# Side-chain swaps in an antibody against a DUF1499 protein

Our target was a DUF1499 domain-containing protein from Microbacterium, and our binder was an antibody Fv.

The target sequence: MSSEARQSAEVPGSPQDVAAKVEQALLAEKCTITQRFPEALAVNFTTRKTMLSWELEGQIVVSPGAAGSRIDLVLNTHHNRPVALMDGAKNAKSAKKLMEKITASL

The starting antibody: VH: EVQLVESGGGLVQPGGSLRLSCVASGLTFDDSALSWVRQAPGKGLEWVSAIIGRNDFTYYSDSVKGRFTISRDSSMNTLYLQMDSLRVEDTAVYFCARDYGRPLPGLPQLPWTFDYWGQGTLVTVSS VL: QSVVTQPPSVSAAPGQKVTISCSGGSFDNGSIYVSWYQQLPGTAPKLLIYDNSKRPSGIPDRFSGSKSGTSATLDITGLQTGDEADYYCGTWDVDTNSAVFGGGTKLTVL

Predicted structure:
């Protein structure tokens, strides 16, 4: 059972330029890129593990949007960990916070 | 049961072309990728190319980029490798292999772990 | 392609244990998982270990894998003559966006 959380944002700029900046924002947040899908302007990543928090699995896809580009973010409990009852709420808060940091850095 | 069966190998001269096929049965592409992996005689495994089943996006090793084209027939569960401008160093057994994926809304998470393999087809490039 | 290093050969007697190592720069660069493959003479590779240490159904528990730091290992205990094969580790290289195999290790059971 996944505890998937989704966020989206409309931002100015071409999808190619935005995707490059999104990757840099993920690295600045100490995320680790695990796979790149350049034709899809998409990356899979894991969030930073700390002593107080576990890494999450994530995906970002950048596509054309109304303001120029659309960013779609998914976070989920890592597949190596069992899903806990509060993961949906925790992952939703984490996704919102990560998207805010990404869009602020654009 | 998942089966992958390659065909189309043979003898070809340098500069020639050859098309390999891999027929897959007992699997779906939805959250997986199919790859070609080759093995030159007496040598190790070398990944060649992959296609992602959900959206047909393709990937190539640097050694074949621009010369080989991976594709599939979406109605037939068949993977192809079109090999053009063949060189002697392309001589190998070519395996079809499946990478299982974990579903995500966009593209699957692909661990690039090949859980099913065909038995291979031999390509010999020789003058 | 990135280099992933394995010893070219190992050997041991029936009933003994052998350890095959796998190392490379790709192991440092993220949440990367190692897989192991057995290739018996004249056959296609077969998946032995995935996600560093997990066994597919049908693989006996005398095959075990682990990953620590910049390296991974495959341990084979209770060696049998049927274990004579080439063994490959495999991983993903995020920087080159490609799958990478080690050079292979030939196991001889003496």
């Amino acid at each position: 059972m996944s505890s998937e959380a989704r966020q989206s944002a409309e931002v100015p700029g071409s999808p190619q330029d935005v995707a490059a900046k999104v990757e840099q924002a993920l690295l600045a947040e100490k995320c680790t890129i695990t796979q790149r899908f350049p034709e899809a302007l998409a990356v899979n990543f894991t969030t930073r593990k700390t002593m107080l928090s576990w890494e999450l699995e994530g995906q970002i896809v950048v596509s054309p949007g109304a303001a120029g580009s659309r960013i779609d973010l998914v976070l989920n409990t890592h597949h190596n960990r069992p899903v806990a009852l509060m993961d949906g709420a925790k992952n939703a808060k984490s996704a919102k916070k990560l998207m805010e940091k990404i869009t602020a850095s654009l | 049961e998942v089966q992958l069966v390659e065909s189309g190998g043979g003898l070809v001269q340098p500069g020639g072309s050859l098309r390999l096929s891999c027929v897959a049965s007992g699997l779906t592409f939805d959250d997986s990728a199919l790859s070609w992996v080759r093995q030159a005689p007496g040598k190790g495994l070398e990944w060649v190319s992959a296609i992602i089943g959900r959206n047909d996006f393709t990937y190539y090793s640097d050694s074949v980029k621009g010369r080989f084209t991976i594709s599939r027939d979406s109605s037939m569960n068949t993977l192809y490798l079109q090999m053009d401008s063949l060189r002697v160093e392309d001589t190998a057994v070519y395996f079809c292999a499946r990478d299982y994926g974990r579903p995500l809304p966009g593209l699957p998470q692909l661990p690039w772990t090949f859980d099913y393999w065909g038995q291979g087809t031999l390509v010999t490039v020789s003058s | 392609q990135s280099v992933v290093t394995q010893p070219p050969s190992v050997s041991a007697a029936p009933g003994q244990k052998v350890t095959i190592s796998c190392s490379g720069g790709s192991f440092d660069n993220g949440s990367i998982y190692v897989s192991w493959y057995q290739q018996l003479p004249g056959t296609a590779p077969k998946l032995l270990i995935y996600d560093n240490s997990k066994r597919p159904s049908g693989i006996p528990d005398r095959f075990s894998g682990s990953k620590s730091g910049t390296s991974a290992t495959l341990d084979i205990t209770g060696l049998q003559t049927g274990d004579e094969a080439d063994y490959y580790c495999g991983t993903w290289d995020v920087d080159t966006n490609s799958a990478v195999f080690g050079g292979g290790t030939k196991l001889t059971v003496l």

The site lay across target strands carrying T32 to F37, N44, T46, E57 to Q59 and V74 to N76. Around them sat helical E39 and A40, and loop residues including E55, H78 and H79.

Numbering runs sequentially along each chain. Antibody residues carry VH or VL, and the rest belong to the target. Each variant was compared with the parent, the best design up to that point. All structures and outcomes here were computed rather than measured, so real binding may differ.

## VH Q109->K and VL S31->H

The predicted effect of these paired swaps on binding was detrimental. In CDR-H3, VH Q109 had brushed Q35, N44, E57 and H79, while in CDR-L1, VL S31 had hydrogen-bonded to T46. The variant could not be placed reliably, and neither swap could be singled out.

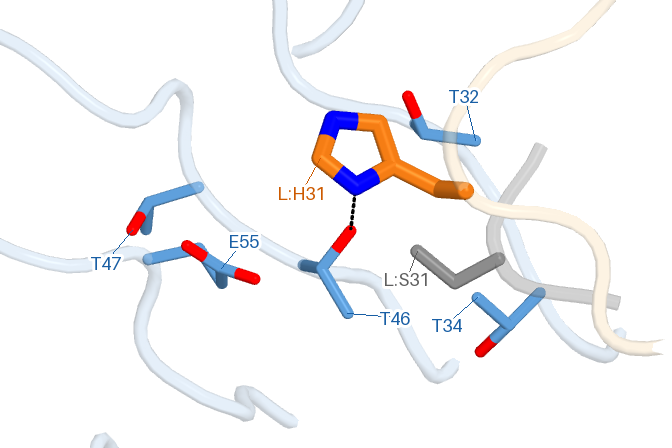
VL S31->H near T34, T46 and E55, with the old side chain gray, the new one orange and target residues blue. These views use one predicted model apiece and draw its polar contacts as dashes; some don't hold up in repeat predictions, and the text doesn't count them.

## VH Q109->K

Once VH Q109->K was introduced alone, the modelled interaction weakened. The glutamine's light contacts gave way to an uncertain pose. A long, charged lysine may have fitted this spot poorly, even with acidic E57 nearby.

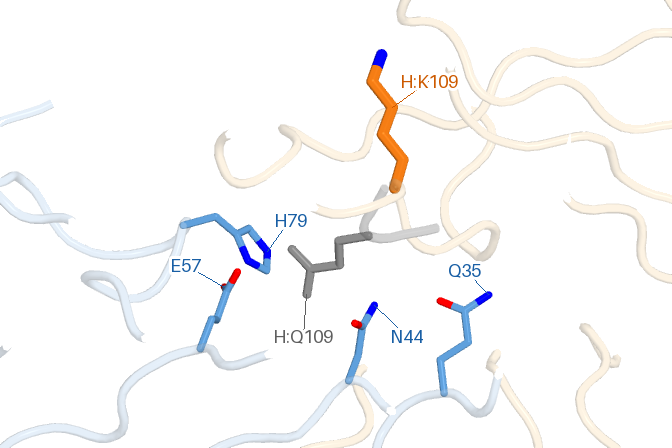
VH Q109->K beside Q35, N44, E57 and H79.

## VH Q109->G

In terms of predicted binding, VH Q109->G was a large step backward. Again no dependable pose emerged. The glutamine's contacts were too faint to explain this, so perhaps it helped shape a loop that glycine left too flexible.

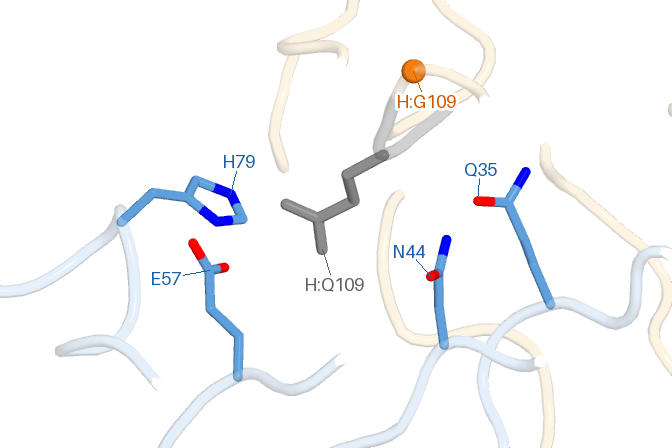
VH Q109->G beside Q35, N44, E57 and H79.

## VH P108->L

For VH P108->L, predicted binding was higher, and this variant became the parent. The CDR-H3 proline had made a backbone hydrogen bond to N44. Leucine kept it, added another to Q59 and rested against F37. Nearby, VH L107 took over contacts with Q59 and V74 from its neighbours. Leucine offers both a backbone NH, which proline lacks, and a greasy side chain suited to an aromatic ring, and both may have helped.

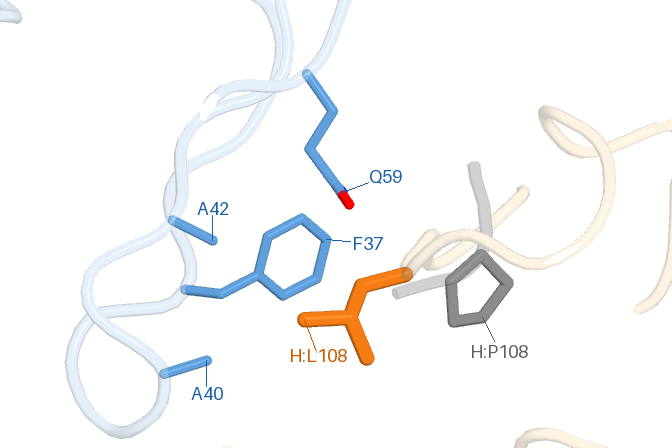
VH P108->L among F37, A40, A42 and Q59.

## VH L108->H

The effect of VH L108->H on computed binding was unfavorable. Where leucine had met F37 and bonded to N44 and Q59, histidine gave no trustworthy arrangement. It also has a backbone NH, which suggested that the side chain itself mattered.

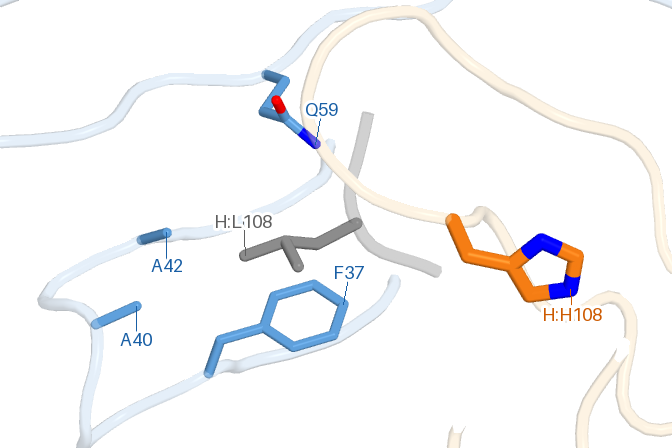
VH L108->H among F37, A40, A42 and Q59.

## VH W112->Y

With VH W112->Y in place, the predicted interaction strengthened, and the swap was carried forward. The CDR-H3 tryptophan had leaned on Q35. Tyrosine only grazed it, while VH L110 gained side-chain contact there. The smaller ring may have let the loop settle more closely.

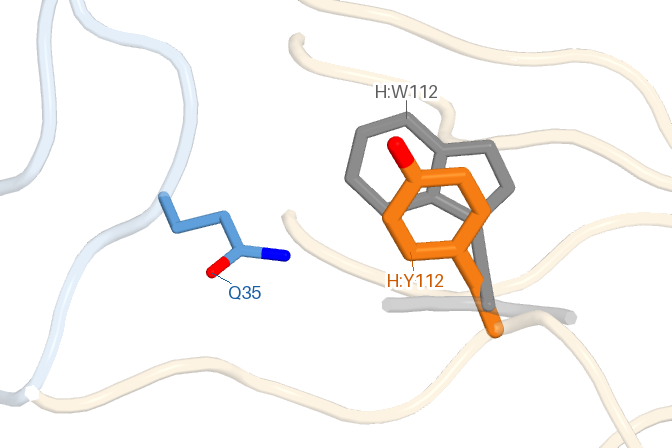
VH W112->Y next to Q35.

## VH F57->Y

For modelled binding, VH F57->Y was neither a gain nor a loss, so the parent stayed. Either ring at this CDR-H2 position lay against E39 and A40. The added hydroxyl apparently found nothing useful to do.

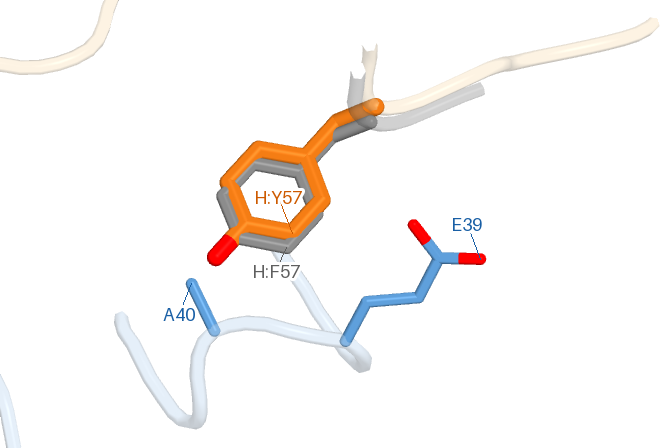
VH F57->Y next to E39 and A40.

## VL N29->R

For VL N29->R, expected binding was far lower. In the parent, this CDR-L1 asparagine hydrogen-bonded to T46, but with arginine the antibody's placement became uncertain. A short amide presumably suited a space that a long, charged side chain could not.

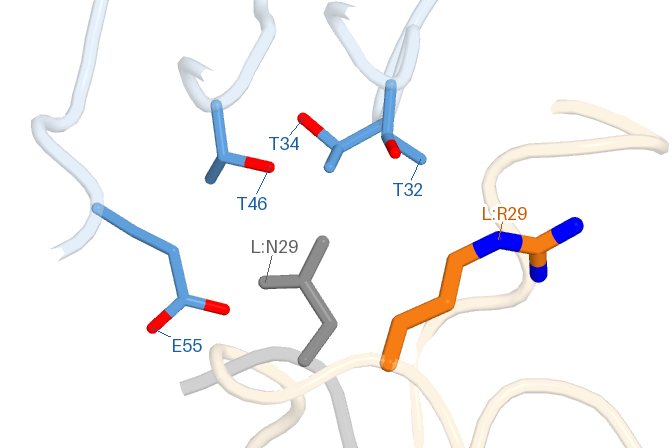
VL N29->R near T32, T34, T46 and E55, with the variant laid onto the parent's pose.

## VL D28->Q

The predicted effect of VL D28->Q was neutral, and the swap was not kept. Neither side chain made lasting contact from this CDR-L1 position, so the lost charge probably mattered little. A backbone hydrogen bond appeared between VL S31 and H78, without evident benefit.

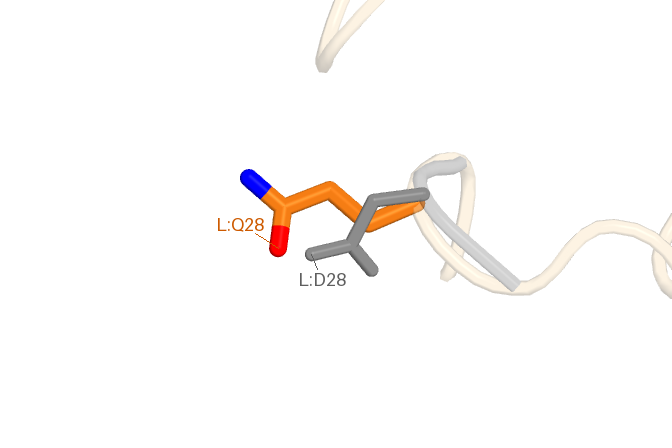
VL D28->Q, with no target residue close enough to draw.

## VH L108->P

Once VH L108->P restored the original proline, the modelled interaction weakened sharply. Leucine's contacts with F37, N44 and Q59 gave way to an unreliable pose. This supported the earlier reading that proline supplied neither the right side chain nor a backbone donor.

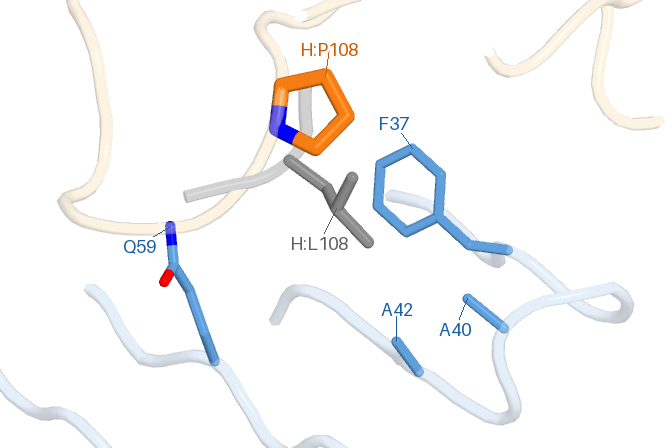
VH L108->P among F37, A40, A42 and Q59.

## VL S31->P

In predicted binding, VL S31->P fell behind the parent. The serine, by now hydrogen-bonded to H78, gave way to a proline with no persistent contact. VH L104 gained contact with E57 and G58, but VH R102 lost H79 and VL Y33 lost N80. Proline's rigid backbone may have distorted CDR-L1.

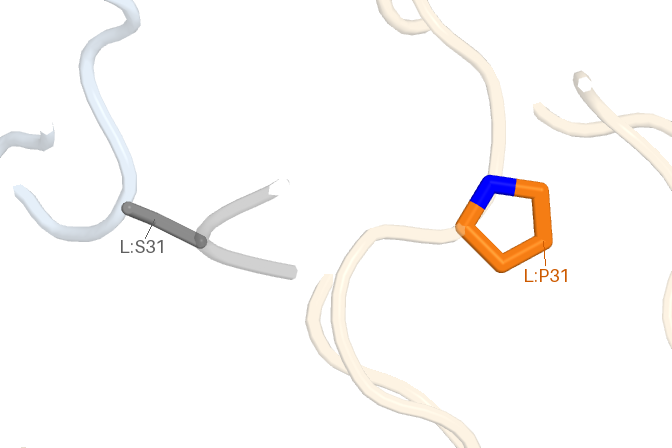
VL S31->P, with the parent laid onto the new pose and no target residue close enough to draw.

## VL W92->L

For VL W92->L, computed binding was much lower. The CDR-L3 tryptophan had hydrogen-bonded to the backbone of T34 and lain against Q35. Leucine, smaller and without a side-chain donor, only skimmed Q35. VL I32 and VL V94 also lost T34, suggesting that the large ring supported this whole patch.

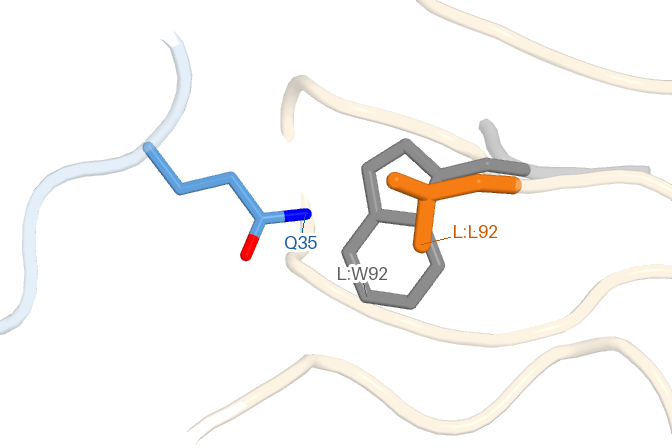
VL W92->L next to Q35, with the parent laid onto the new pose.

## VH L108->N

The effect of VH L108->N on predicted binding was strongly detrimental. Asparagine is close to leucine in size, yet it yielded no reliable complex. Together with the histidine result, this pointed to a need for a nonpolar surface against F37.

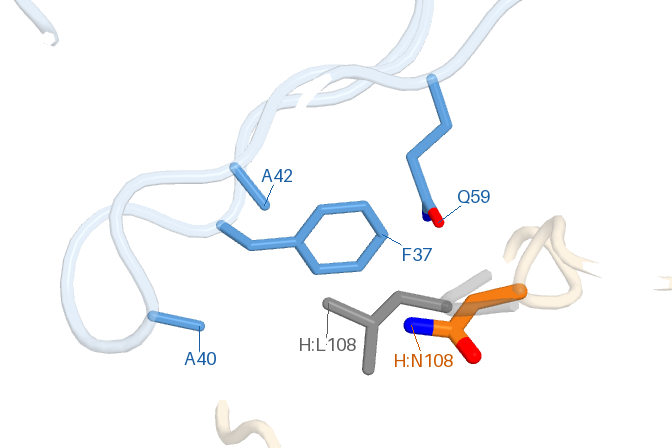
VH L108->N among F37, A40, A42 and Q59.

## VL D51->T

After VL D51->T, the expected interaction weakened greatly. The CDR-L2 aspartate had hydrogen-bonded to H79, and with threonine the pose was in doubt. A carboxylate is a good partner for a histidine NH, and a neutral, branched threonine probably could not stand in.

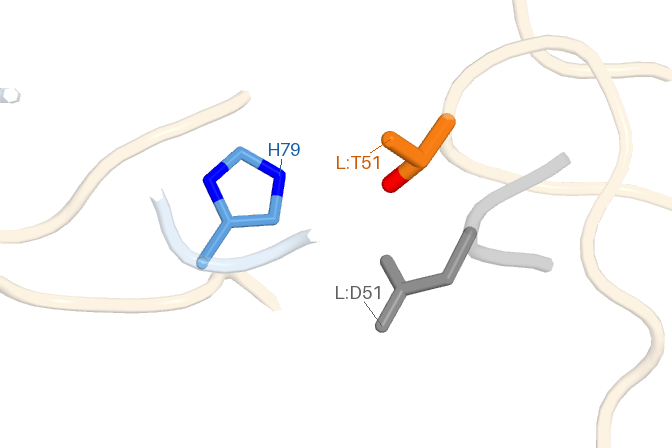
VL D51->T next to H79.

## VL W92->Y

In terms of modelled binding, VL W92->Y was a major step backward. Tyrosine kept the hydrogen bond to the T34 backbone, but lay against T34 instead of Q35. VH L110 lost side-chain contact with Q35 too, and a new salt bridge from VL D95 to R36 did not compensate. The bond alone was apparently not enough without tryptophan's broad ring.

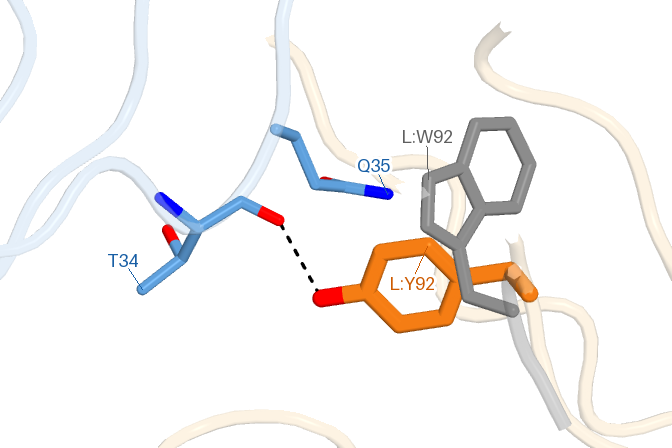
VL W92->Y next to T34 and Q35, with the parent laid onto the new pose.

## VL G30->A and VL S31->G

For VL G30->A with VL S31->G, predicted binding was higher, and the pair was kept. VL G30 had only brushed E55 and H78, whereas alanine sat against E55 and made a backbone hydrogen bond to H78. The new VL G31 gave up serine's bond to H78, lightly touching it along with T34, T46 and E57. VH P105 gained contact with E57, G58 and V74. Moving the glycine along may have let CDR-L1 fit better, but neither swap was tested alone.

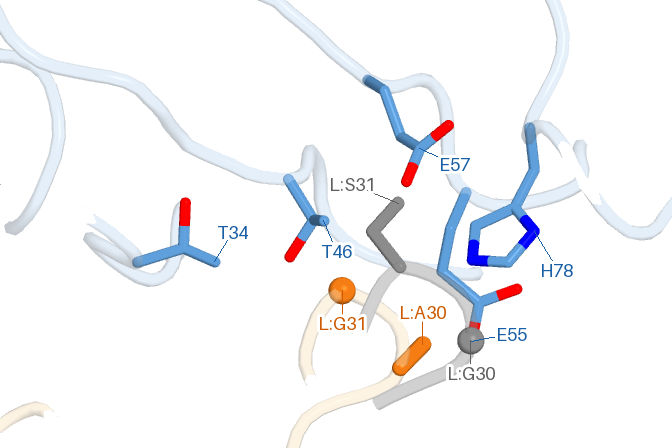
VL G30->A and VL S31->G near T34, T46, E55, E57 and H78.

## VH Y100->F

The predicted effect of VH Y100->F was severely detrimental. The CDR-H3 tyrosine had hydrogen-bonded to H79, while phenylalanine held no stable contact. VH P103 also lost H79, and VH P105 left E57 and G58. Since only a hydroxyl was removed, its bond probably anchored this stretch of the loop.

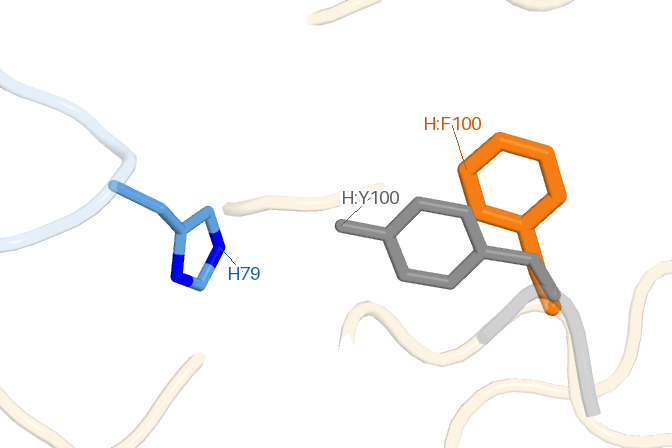
VH Y100->F next to H79.

## What this target wanted from a binder

The best design carried VH P108->L, VH W112->Y, VL G30->A and VL S31->G. Its predicted binding was far better than the start's, and its interface was modelled with confidence.

Its sequence: VH: EVQLVESGGGLVQPGGSLRLSCVASGLTFDDSALSWVRQAPGKGLEWVSAIIGRNDFTYYSDSVKGRFTISRDSSMNTLYLQMDSLRVEDTAVYFCARDYGRPLPGLLQLPYTFDYWGQGTLVTVSS VL: QSVVTQPPSVSAAPGQKVTISCSGGSFDNAGIYVSWYQQLPGTAPKLLIYDNSKRPSGIPDRFSGSKSGTSATLDITGLQTGDEADYYCGTWDVDTNSAVFGGGTKLTVL

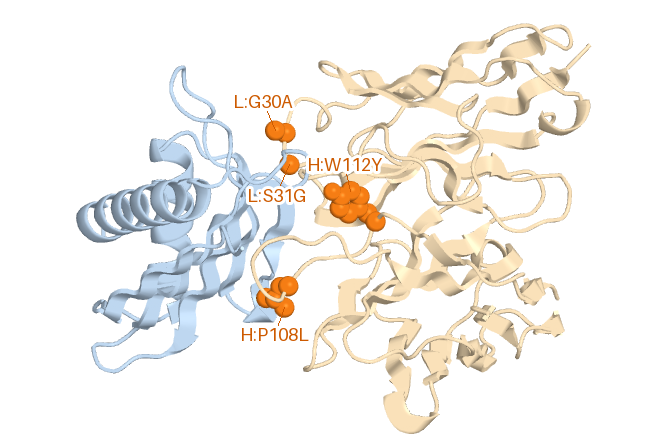
The final complex, with the target pale blue, the binder pale orange and side chains that differ from the start as orange spheres.

The predictions favored nonpolar side chains around F37, supplied by VH I52, VH L108 and VH L110, with the CDR-H3 backbone bonding to Q35, N44 and Q59. At H79 they favored polar partners, namely the hydroxyl of VH Y100 and the carboxylate of VL D51. Along T34 and Q35 they favored the full ring of VL W92, with the smaller tyrosine preferred at VH 112.

In CDR-L1, they favored asparagine at VL 29 facing T46, followed by alanine and glycine together near E55 and H78. Tyrosine at VH 57 and glutamine at VL 28 made little difference. They disfavored proline or polar side chains at VH 108, lysine or glycine in place of VH Q109, arginine at VL 29, proline at VL 31, smaller residues at VL 92, and the loss of either hydrogen bond to H79.